The target is the UPF0398 protein LMHCC_0668 from Listeria monocytogenes serotype 4a: MKSIAVTGYKNFELGIFKKDADEAVYIKETIKRHLLPLVEDGLEWVIISGQLGIELWAGDVVAELKEEYPIKLAILEPFEKQSANWNEANQLWANEVLEKADYHAFITKRPYESPAQFAARDGFIIDNTDGALLVYDLEKEGSPKFFYDRALQAKEQANYYLECIDFYALQEVVDDMNQTF

The starting binder is a 124-residue nanobody: QVQLQESGGGLVQPGGSLRLSCAASGFTVSDYAMSWVRQAPGEGREWVSGISDREGDTDYADSVKGRFTIARDNVKNTLYLLMDSLKSDDTAVYYCAKPNKDKPITSLWDRWSWGQGTQVTVSS

The two are predicted to dock like this:
């Protein structure tokens, strides 16, 4: 597997409002632990769309991993000016992740006009990756459901890799990181 | 005591508009990030929109971006959802939600306190 899409919940959806909230440490470690085995097995590209939340935290993780591994980050935004109306801290976060990307493009080369641009993003990403890693719990539906449903169809119809990181997996990382001797 | 009371739902034709209100008591709305969440019959909850504390930064689900606007009135201590260009897929119970800061991330929807909801029905 050469390329994987990473997506998941928005930070607002998780009830997390700052990129460096206490919860972010556990989220990033969880993403890292799931990416490392894939990197060791030949993964070359991580693809995100630049959405706030899981995707930007995954971008932070890839930027860190690039220091030790030959892994690359692609950012495929659905439309131009996706972050223009975000607050200053979130614009800075998005720009920091973008500065670490090896590839950046817009799926539609115009600003937001309709929800069809999100559908185009999801379709393009699934058609141009070998699989997806989602931070998404099937018992706790949310915004990742739309991408998940399309990725599941690709898995059932082809050899598309699909892995979901649920809250039990996240809790295991929380417990492991809080161990004391 | 925290209370959230949603209102403003109803029956509307496709292409129509509604304004939902959430009257809050027991806390100051601008001190918290607030959200609208919806649930269609037989389906899970879908986060719709949020507005941050004090600074008022907003975010929207992909399915409603450009059609819905979240706002708040700090004088009335009220959260709003302005819904335009309504579609049949927008039919749901709409809930106002306040975060529960002390709940673990693994609680997800339990990290939010909910109102009773208001029904929105979009049918031709």
């Amino acid at each position: 597997m050469k390329s994987i899409a990473v997506t998941g919940y928005k930070n607002f959806e998780l009830g997390i409002f700052k990129k460096d909230a206490d919860e972010a440490v556990y989220i990033k470690e969880t993403i890292k632990r799931h990416l490392l085995p894939l990197v060791e097995d030949g993964l070359e590209w991580v693809i995100i769309s630049g959405q706030l939340g899981i995707e930007l935290w995954a971008g932070d993780v890839v930027a860190e991993l690039k220091e030790e591994y030959p892994i690359k980050l692609a950012i495929l935004e659905p439309f131009e000016k996706q972050s223009a109306n975000w607050n200053e801290a979130n614009q800075l976060w998005a720009n920091e992740v973008l500065e670490k990307a090896d590839y950046h493009a817009f799926i539609t080369k115009r600003p937001y006009e309709s929800p069809a641009q999100f559908a185009a993003r999801d379709g393009f990403i699934i058609d141009n990756t070998d699989g997806a890693l989602l931070v998404y719990d099937l018992e706790k539906e949310g915004s990742p459901k739309f991408f998940y449903d399309r990725a599941l169809q690709a898995k059932e119809q082809a050899n598309y890799y699909l892995e979901c990181i649920d809250f039990y997996a996240l809790q295991e990382v929380v417990d492991d990181m809080n161990q004391t001797f | 005591q925290v209370q959230l009371q949603e209102s403003g739902g109803g029956l509307v034709q496709p292409g129509g508009s509604l304004r939902l209100s959430c009257a809050a008591s027991g806390f100051t709305v601008s001190d918290y990030a607030m959200s609208w969440v919806r649930q269609a019959p037989g389906e899970g909850r879908e986060w719709v929109s949020g507005i941050s504390d004090r600074e008022g930064d907003t975010d929207y689900a992909d399915s409603v971006k450009g059609r819905f606007t979240i706002a708040r009135d700090n004088v009335k201590n009220t959260l709003y959802l302005l819904m335009d260009s309504l579609k049949s897929d927008d039919t749901a119970v709409y809930y106002c939600a306040k975060p529960n800061k002390d709940k673990p991330i693994t609680s997800l929807w339990d990290r939010w306190s909910w109102g009773q909801g208001t029904q929105v029905t979009v049918s031709s």

Numbering runs sequentially along each chain, with no antibody scheme applied. All structures and binding effects here are computed, and none is measured.

The site centres on the target's Lys10 to Phe17, a stretch offering charges, aromatic rings and exposed backbone. The nanobody covers it with both loops and framework. Its CDR2 also meets target Asn87, the adjoining framework reaches target Tyr112, Phe118 and Arg121, and CDR3 extends to target Glu23, Lys140 and the helix carrying Phe167 and Gln171.

The first variant, phenylalanine in place of Trp112 in CDR3, is predicted to bind worse than the start. Either ring rests against target Gly15, but only the indole has an NH to donate to the backbone of target Glu13, which may explain the difference.

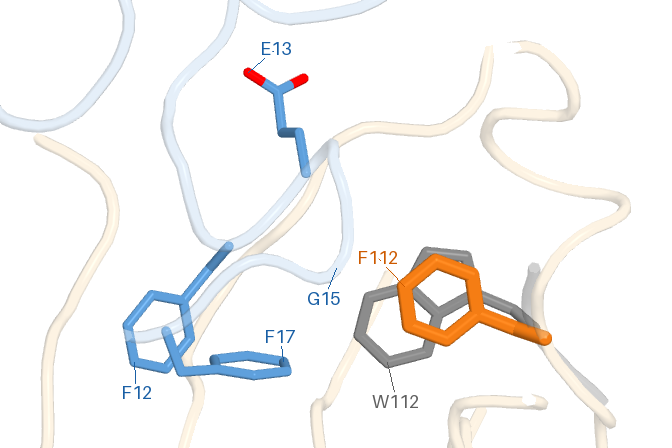
Phenylalanine (orange) in place of Trp112 (gray), with target Phe12, Glu13, Gly15 and Phe17 in blue. Throughout, dashed lines are the polar contacts of just the one model drawn; the text follows the consensus of the predictions, so the two can differ.

With valine in place of Pro99 in CDR3, predicted affinity is higher. Proline lies against target Phe17, whereas valine has no lasting partner. Binder Ser52 now meets that ring and binder Asp62 gains a salt bridge to target Lys10, although binder Trp112 loses its hydrogen bond. The benefit is probably indirect, and this becomes the working design.

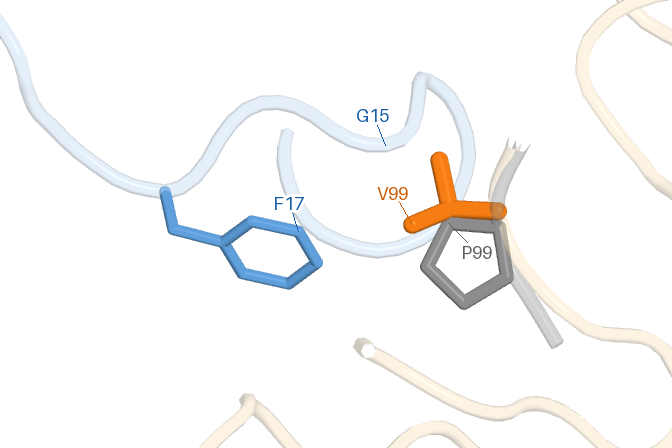
Valine in place of Pro99, with target Gly15 and Phe17.

Serine in place of Asp59 in CDR2 is expected to hurt badly. Serine still touches target Phe12, but a neutral hydroxyl cannot keep aspartate's salt bridge to target Lys10. Binder Asp62 loses its bridge to that lysine too, suggesting that the acids work together.

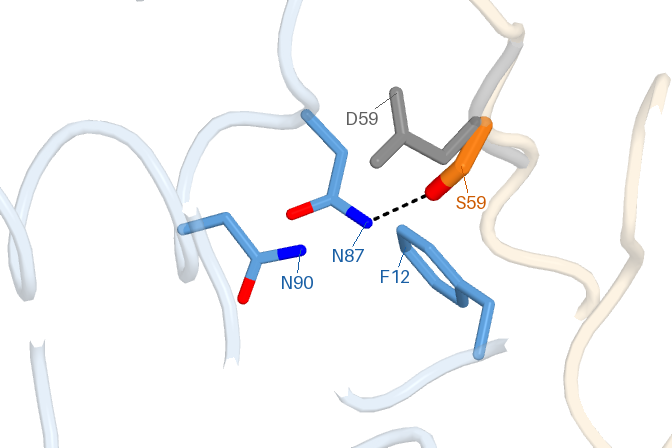
Serine in place of Asp59, the old binder overlaid on the new pose, with target Phe12, Asn87 and Asn90.

Glutamate in place of Ala33 in CDR1 weakens the modelled interaction. Both residues contact target Phe17, and a carboxylate is plausibly a poorer neighbour for that ring than a methyl. Farther off, the backbone hydrogen bond from binder Gly44 to target Glu141 disappears.

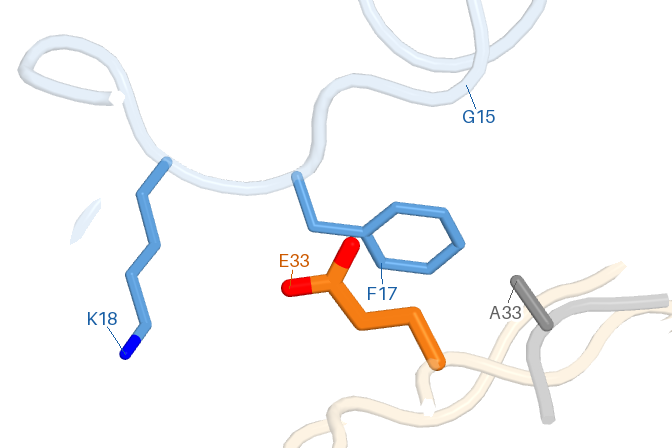
Glutamate in place of Ala33, with target Gly15, Phe17 and Lys18.

A variant with glutamate in place of Ser52 in CDR2 is predicted to bind worse. It keeps the contact with target Phe17 and adds a salt bridge to target Lys18, while binder Gly44 again loses its hydrogen bond. The new ion pair apparently does not repay the cost of fitting glutamate here.

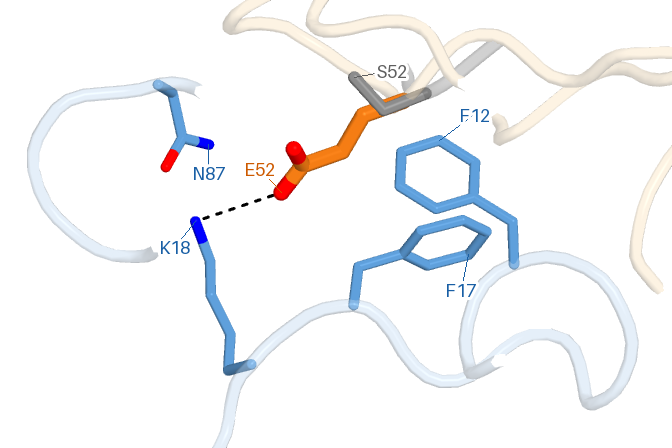
Glutamate in place of Ser52, with target Phe12, Phe17, Lys18 and Asn87.

Alanine in place of Leu108 in CDR3 leaves predicted affinity about the same, so leucine stays. Alanine still reaches target Lys140 and Phe167 but gives up target Tyr9 and Leu14. Leucine's extra packing seems to bring little net benefit.

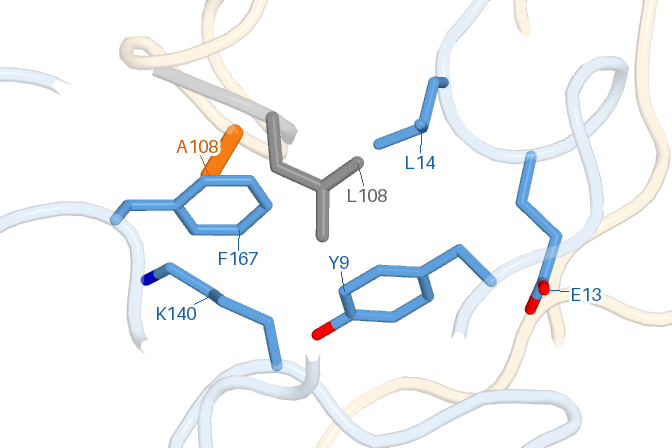
Alanine in place of Leu108, with target Tyr9, Leu14, Lys140 and Phe167.

With lysine in place of Asp59 in CDR2, the modelled interaction gets much weaker. No reliable pose emerges, so the new contacts cannot be read. Repulsion is a reasonable guess, since a positive charge replaces the acid paired with target Lys10.

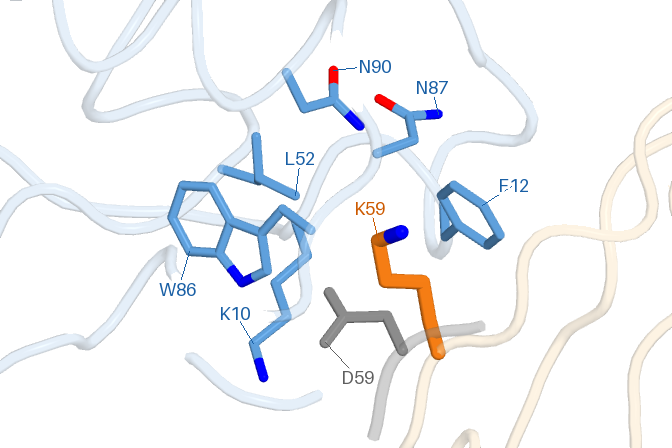
Lysine in place of Asp59, with target Lys10, Phe12, Trp86 and Asn87.

Asparagine in place of Asp59 is predicted to bind far worse. The amide stays against target Phe12 and hydrogen-bonds to target Asn87 and Asn90, but the salt bridge is gone. The nanobody shifts, and its Trp47 loses target Lys10 and Glu13. Because asparagine is nearly aspartate's size, the negative charge looks like the essential feature, consistent with serine and lysine.

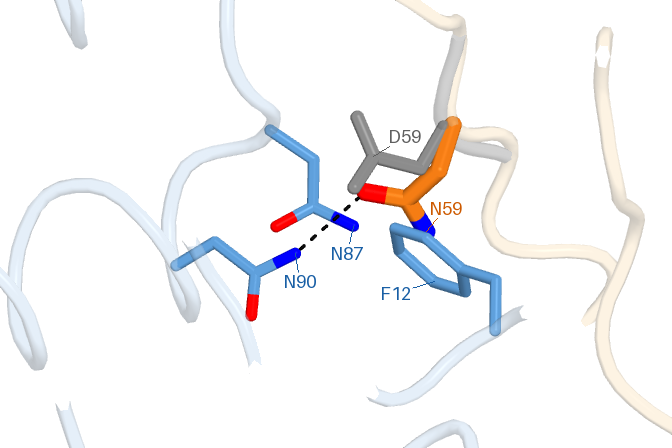
Asparagine in place of Asp59, the old binder overlaid on the new pose, with target Phe12, Asn87 and Asn90.

Tyrosine in place of Gly50 in CDR2 sharply lowers predicted affinity. Glycine only grazes target Phe12, while tyrosine presses against target Phe12 and Phe17 and hydrogen-bonds to target Asn87. However, the pose moves, binder Ser52 leaves Phe17, and binder Asp57 loses its own bond to Asn87. The ring seems to make its contacts by displacing its neighbours.

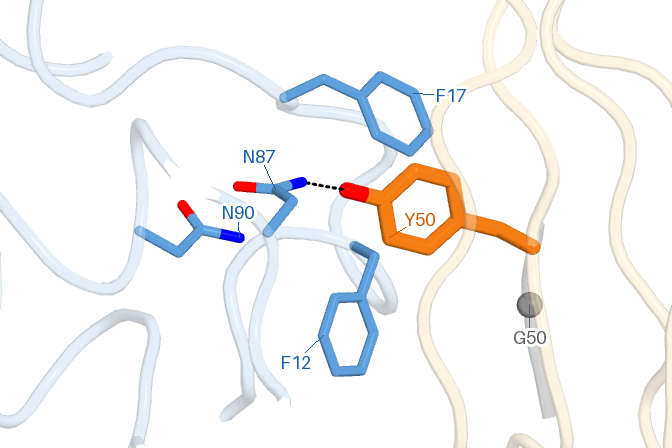
Tyrosine in place of Gly50, with target Phe12, Phe17, Asn87 and Asn90.

Next door, leucine in place of Ile51 makes no appreciable difference to predicted binding and is not kept. Both isomers merely brush target Phe12, so the interface has little to respond to.

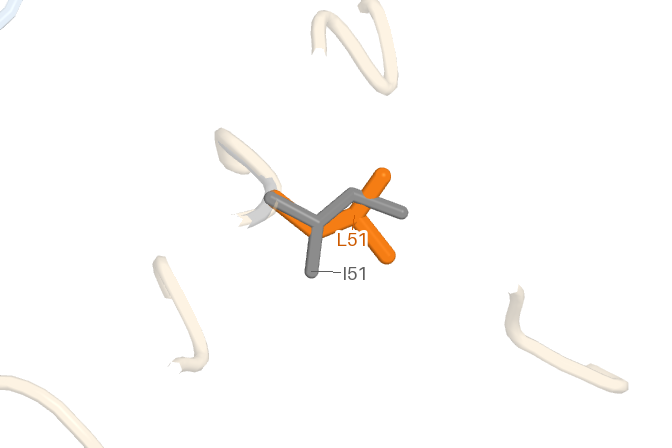
Leucine in place of Ile51, with no target residue near enough to show.

Arginine in place of Ser52 in CDR2 is expected to hurt. It preserves the contact with target Phe17 without adding a partner, and binder Lys65 loses target Phe118. Since long side chains of either charge fare worse than serine, this position may prefer something small and neutral.

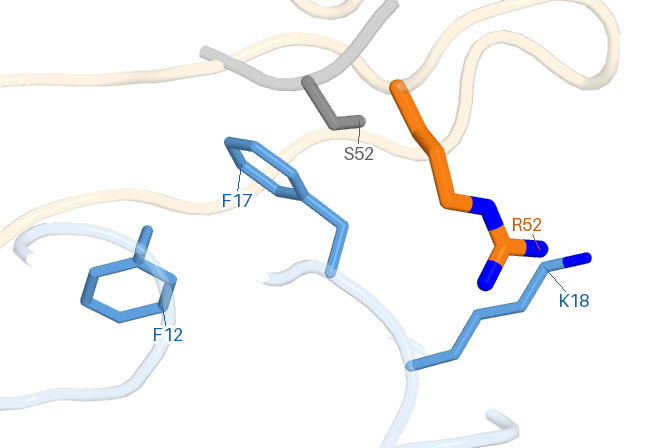
Arginine in place of Ser52, with target Phe12, Phe17 and Lys18.

With glycine in place of Leu108 in CDR3, the modelled interaction gets stronger. Of leucine's packing, only a faint touch on target Lys140 and Phe167 remains, and binder Tyr60 loses its backbone hydrogen bond to target Lys10, as it does with alanine. These contacts do not explain the gain. Given that alanine is neutral, glycine's backbone freedom may matter more than the loss of bulk. Gly108 joins Val99 in the working design.

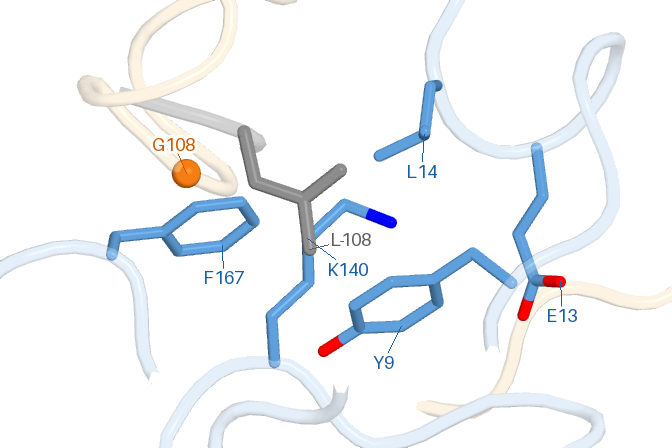
Glycine in place of Leu108, with target Tyr9, Leu14, Lys140 and Phe167.

Tyrosine in place of Val99 in CDR3 is predicted to bind worse. The ring settles against target Gly15, which valine scarcely reaches, but binder Ile105 loses target Leu170 and binder Arg111 loses its hydrogen bond to the backbone of target Leu14. Bulk at the base of the loop may disturb the rest of it.

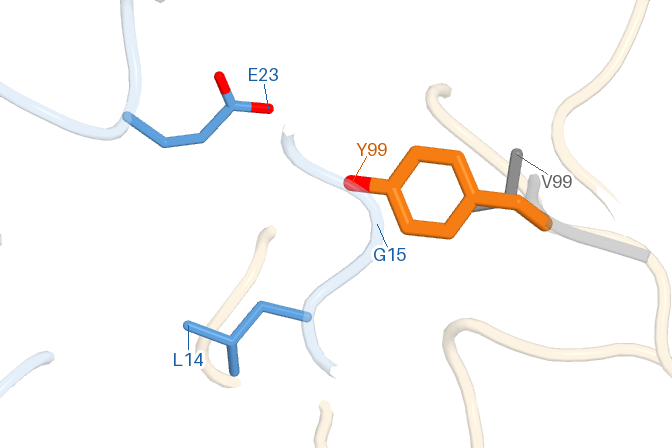
Tyrosine in place of Val99, with target Leu14, Gly15 and Glu23.

Proline in place of Lys101 in CDR3 is expected to help. Neither residue holds a persistent contact with the target, yet the backbone hydrogen bond between binder Tyr60 and target Lys10 returns. Proline might steady a useful loop shape, though the contacts cannot establish that. The working design takes this mutation too.

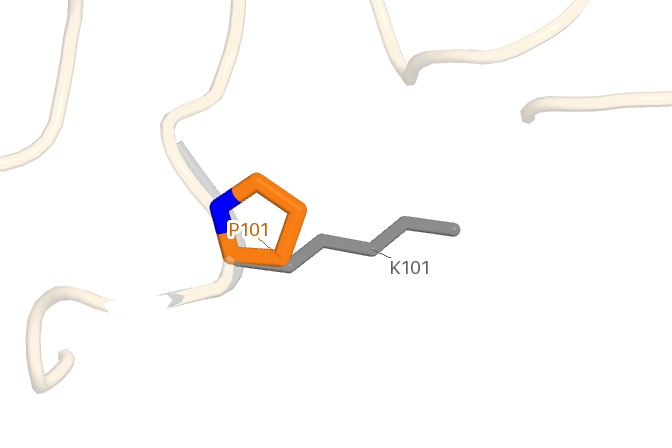
Proline in place of Lys101, with no target residue near enough to show.

With serine in place of Pro104, also in CDR3, predicted affinity is much lower. Proline has no stable target contact, and serine only skims target Gln171 and Val174. Nearby, binder Thr106 comes away from target Phe167 and Leu170. New polar contacts, including a salt bridge from binder Asp110 to target Lys140, do not compensate. The proline probably holds this turn in shape against the helix.

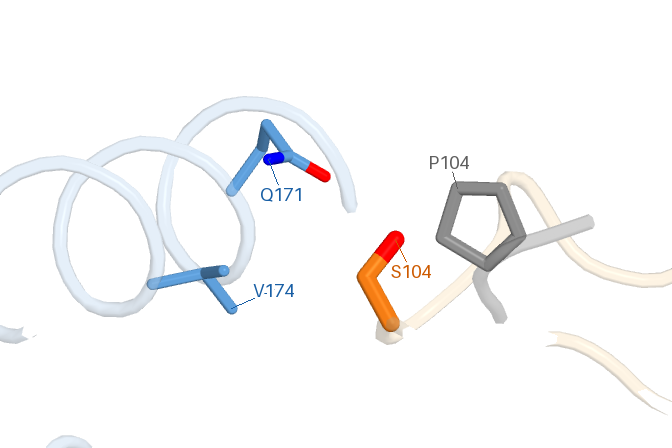
Serine in place of Pro104, with target Gln171 and Val174.

Histidine in place of Thr106 in CDR3 makes the modelled interaction weaker. It still lies against target Leu170 and Gln171 and reaches target Val174, but gives up threonine's contact with target Phe167 and its hydrogen bond to Gln171. A compact side chain with both a methyl and a hydroxyl seems to suit this partly polar helix face better.

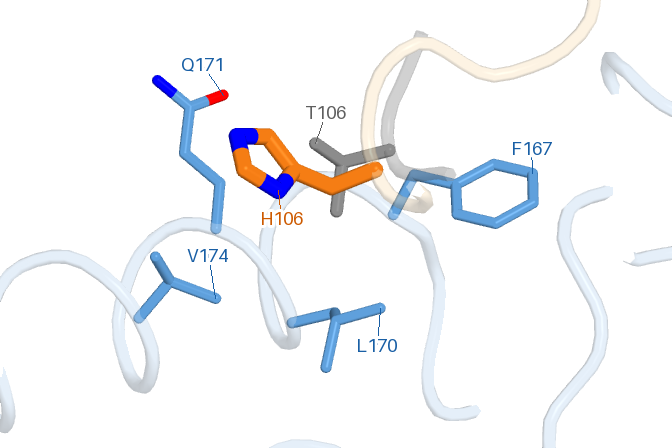
Histidine in place of Thr106, with target Phe167, Leu170, Gln171 and Val174.

The best design carries valine in place of Pro99, proline in place of Lys101 and glycine in place of Leu108, and is predicted to bind far better than the start, with a confidently modelled interface: QVQLQESGGGLVQPGGSLRLSCAASGFTVSDYAMSWVRQAPGEGREWVSGISDREGDTDYADSVKGRFTIARDNVKNTLYLLMDSLKSDDTAVYYCAKVNPDKPITSGWDRWSWGQGTQVTVSS

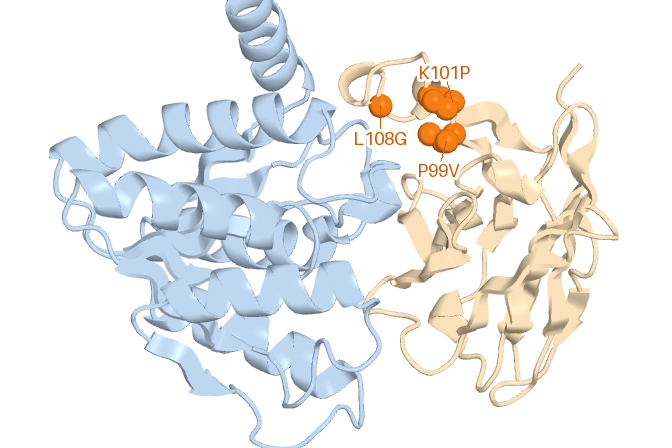
The final complex, with the target pale blue, the binder pale orange and the side chains that differ from the start as orange spheres.

Against this target, the predictions favor above all a negative charge at binder position 59, where aspartate pairs with target Lys10 alongside binder Asp62. Around target Phe12 and Phe17 they favor the binder's small Ala33, Gly50 and Ser52. Binder Trp47, Asp57, Lys65, Ile105 and Arg111 carry much of the remaining modelled interface, although no variant tests them.

In CDR3, the predictions favor threonine at 106 against the target helix, tryptophan over phenylalanine at 112, and residues that appear to shape the loop while hardly touching the target: Val99, Pro101, Pro104 and Gly108. They argue against neutralizing or reversing the charge at 59, long charged side chains at 33 or 52, tyrosine at 50 or 99, and giving up the proline at 104. A new contact is not expected to help on its own when making it costs the binder contacts it already has.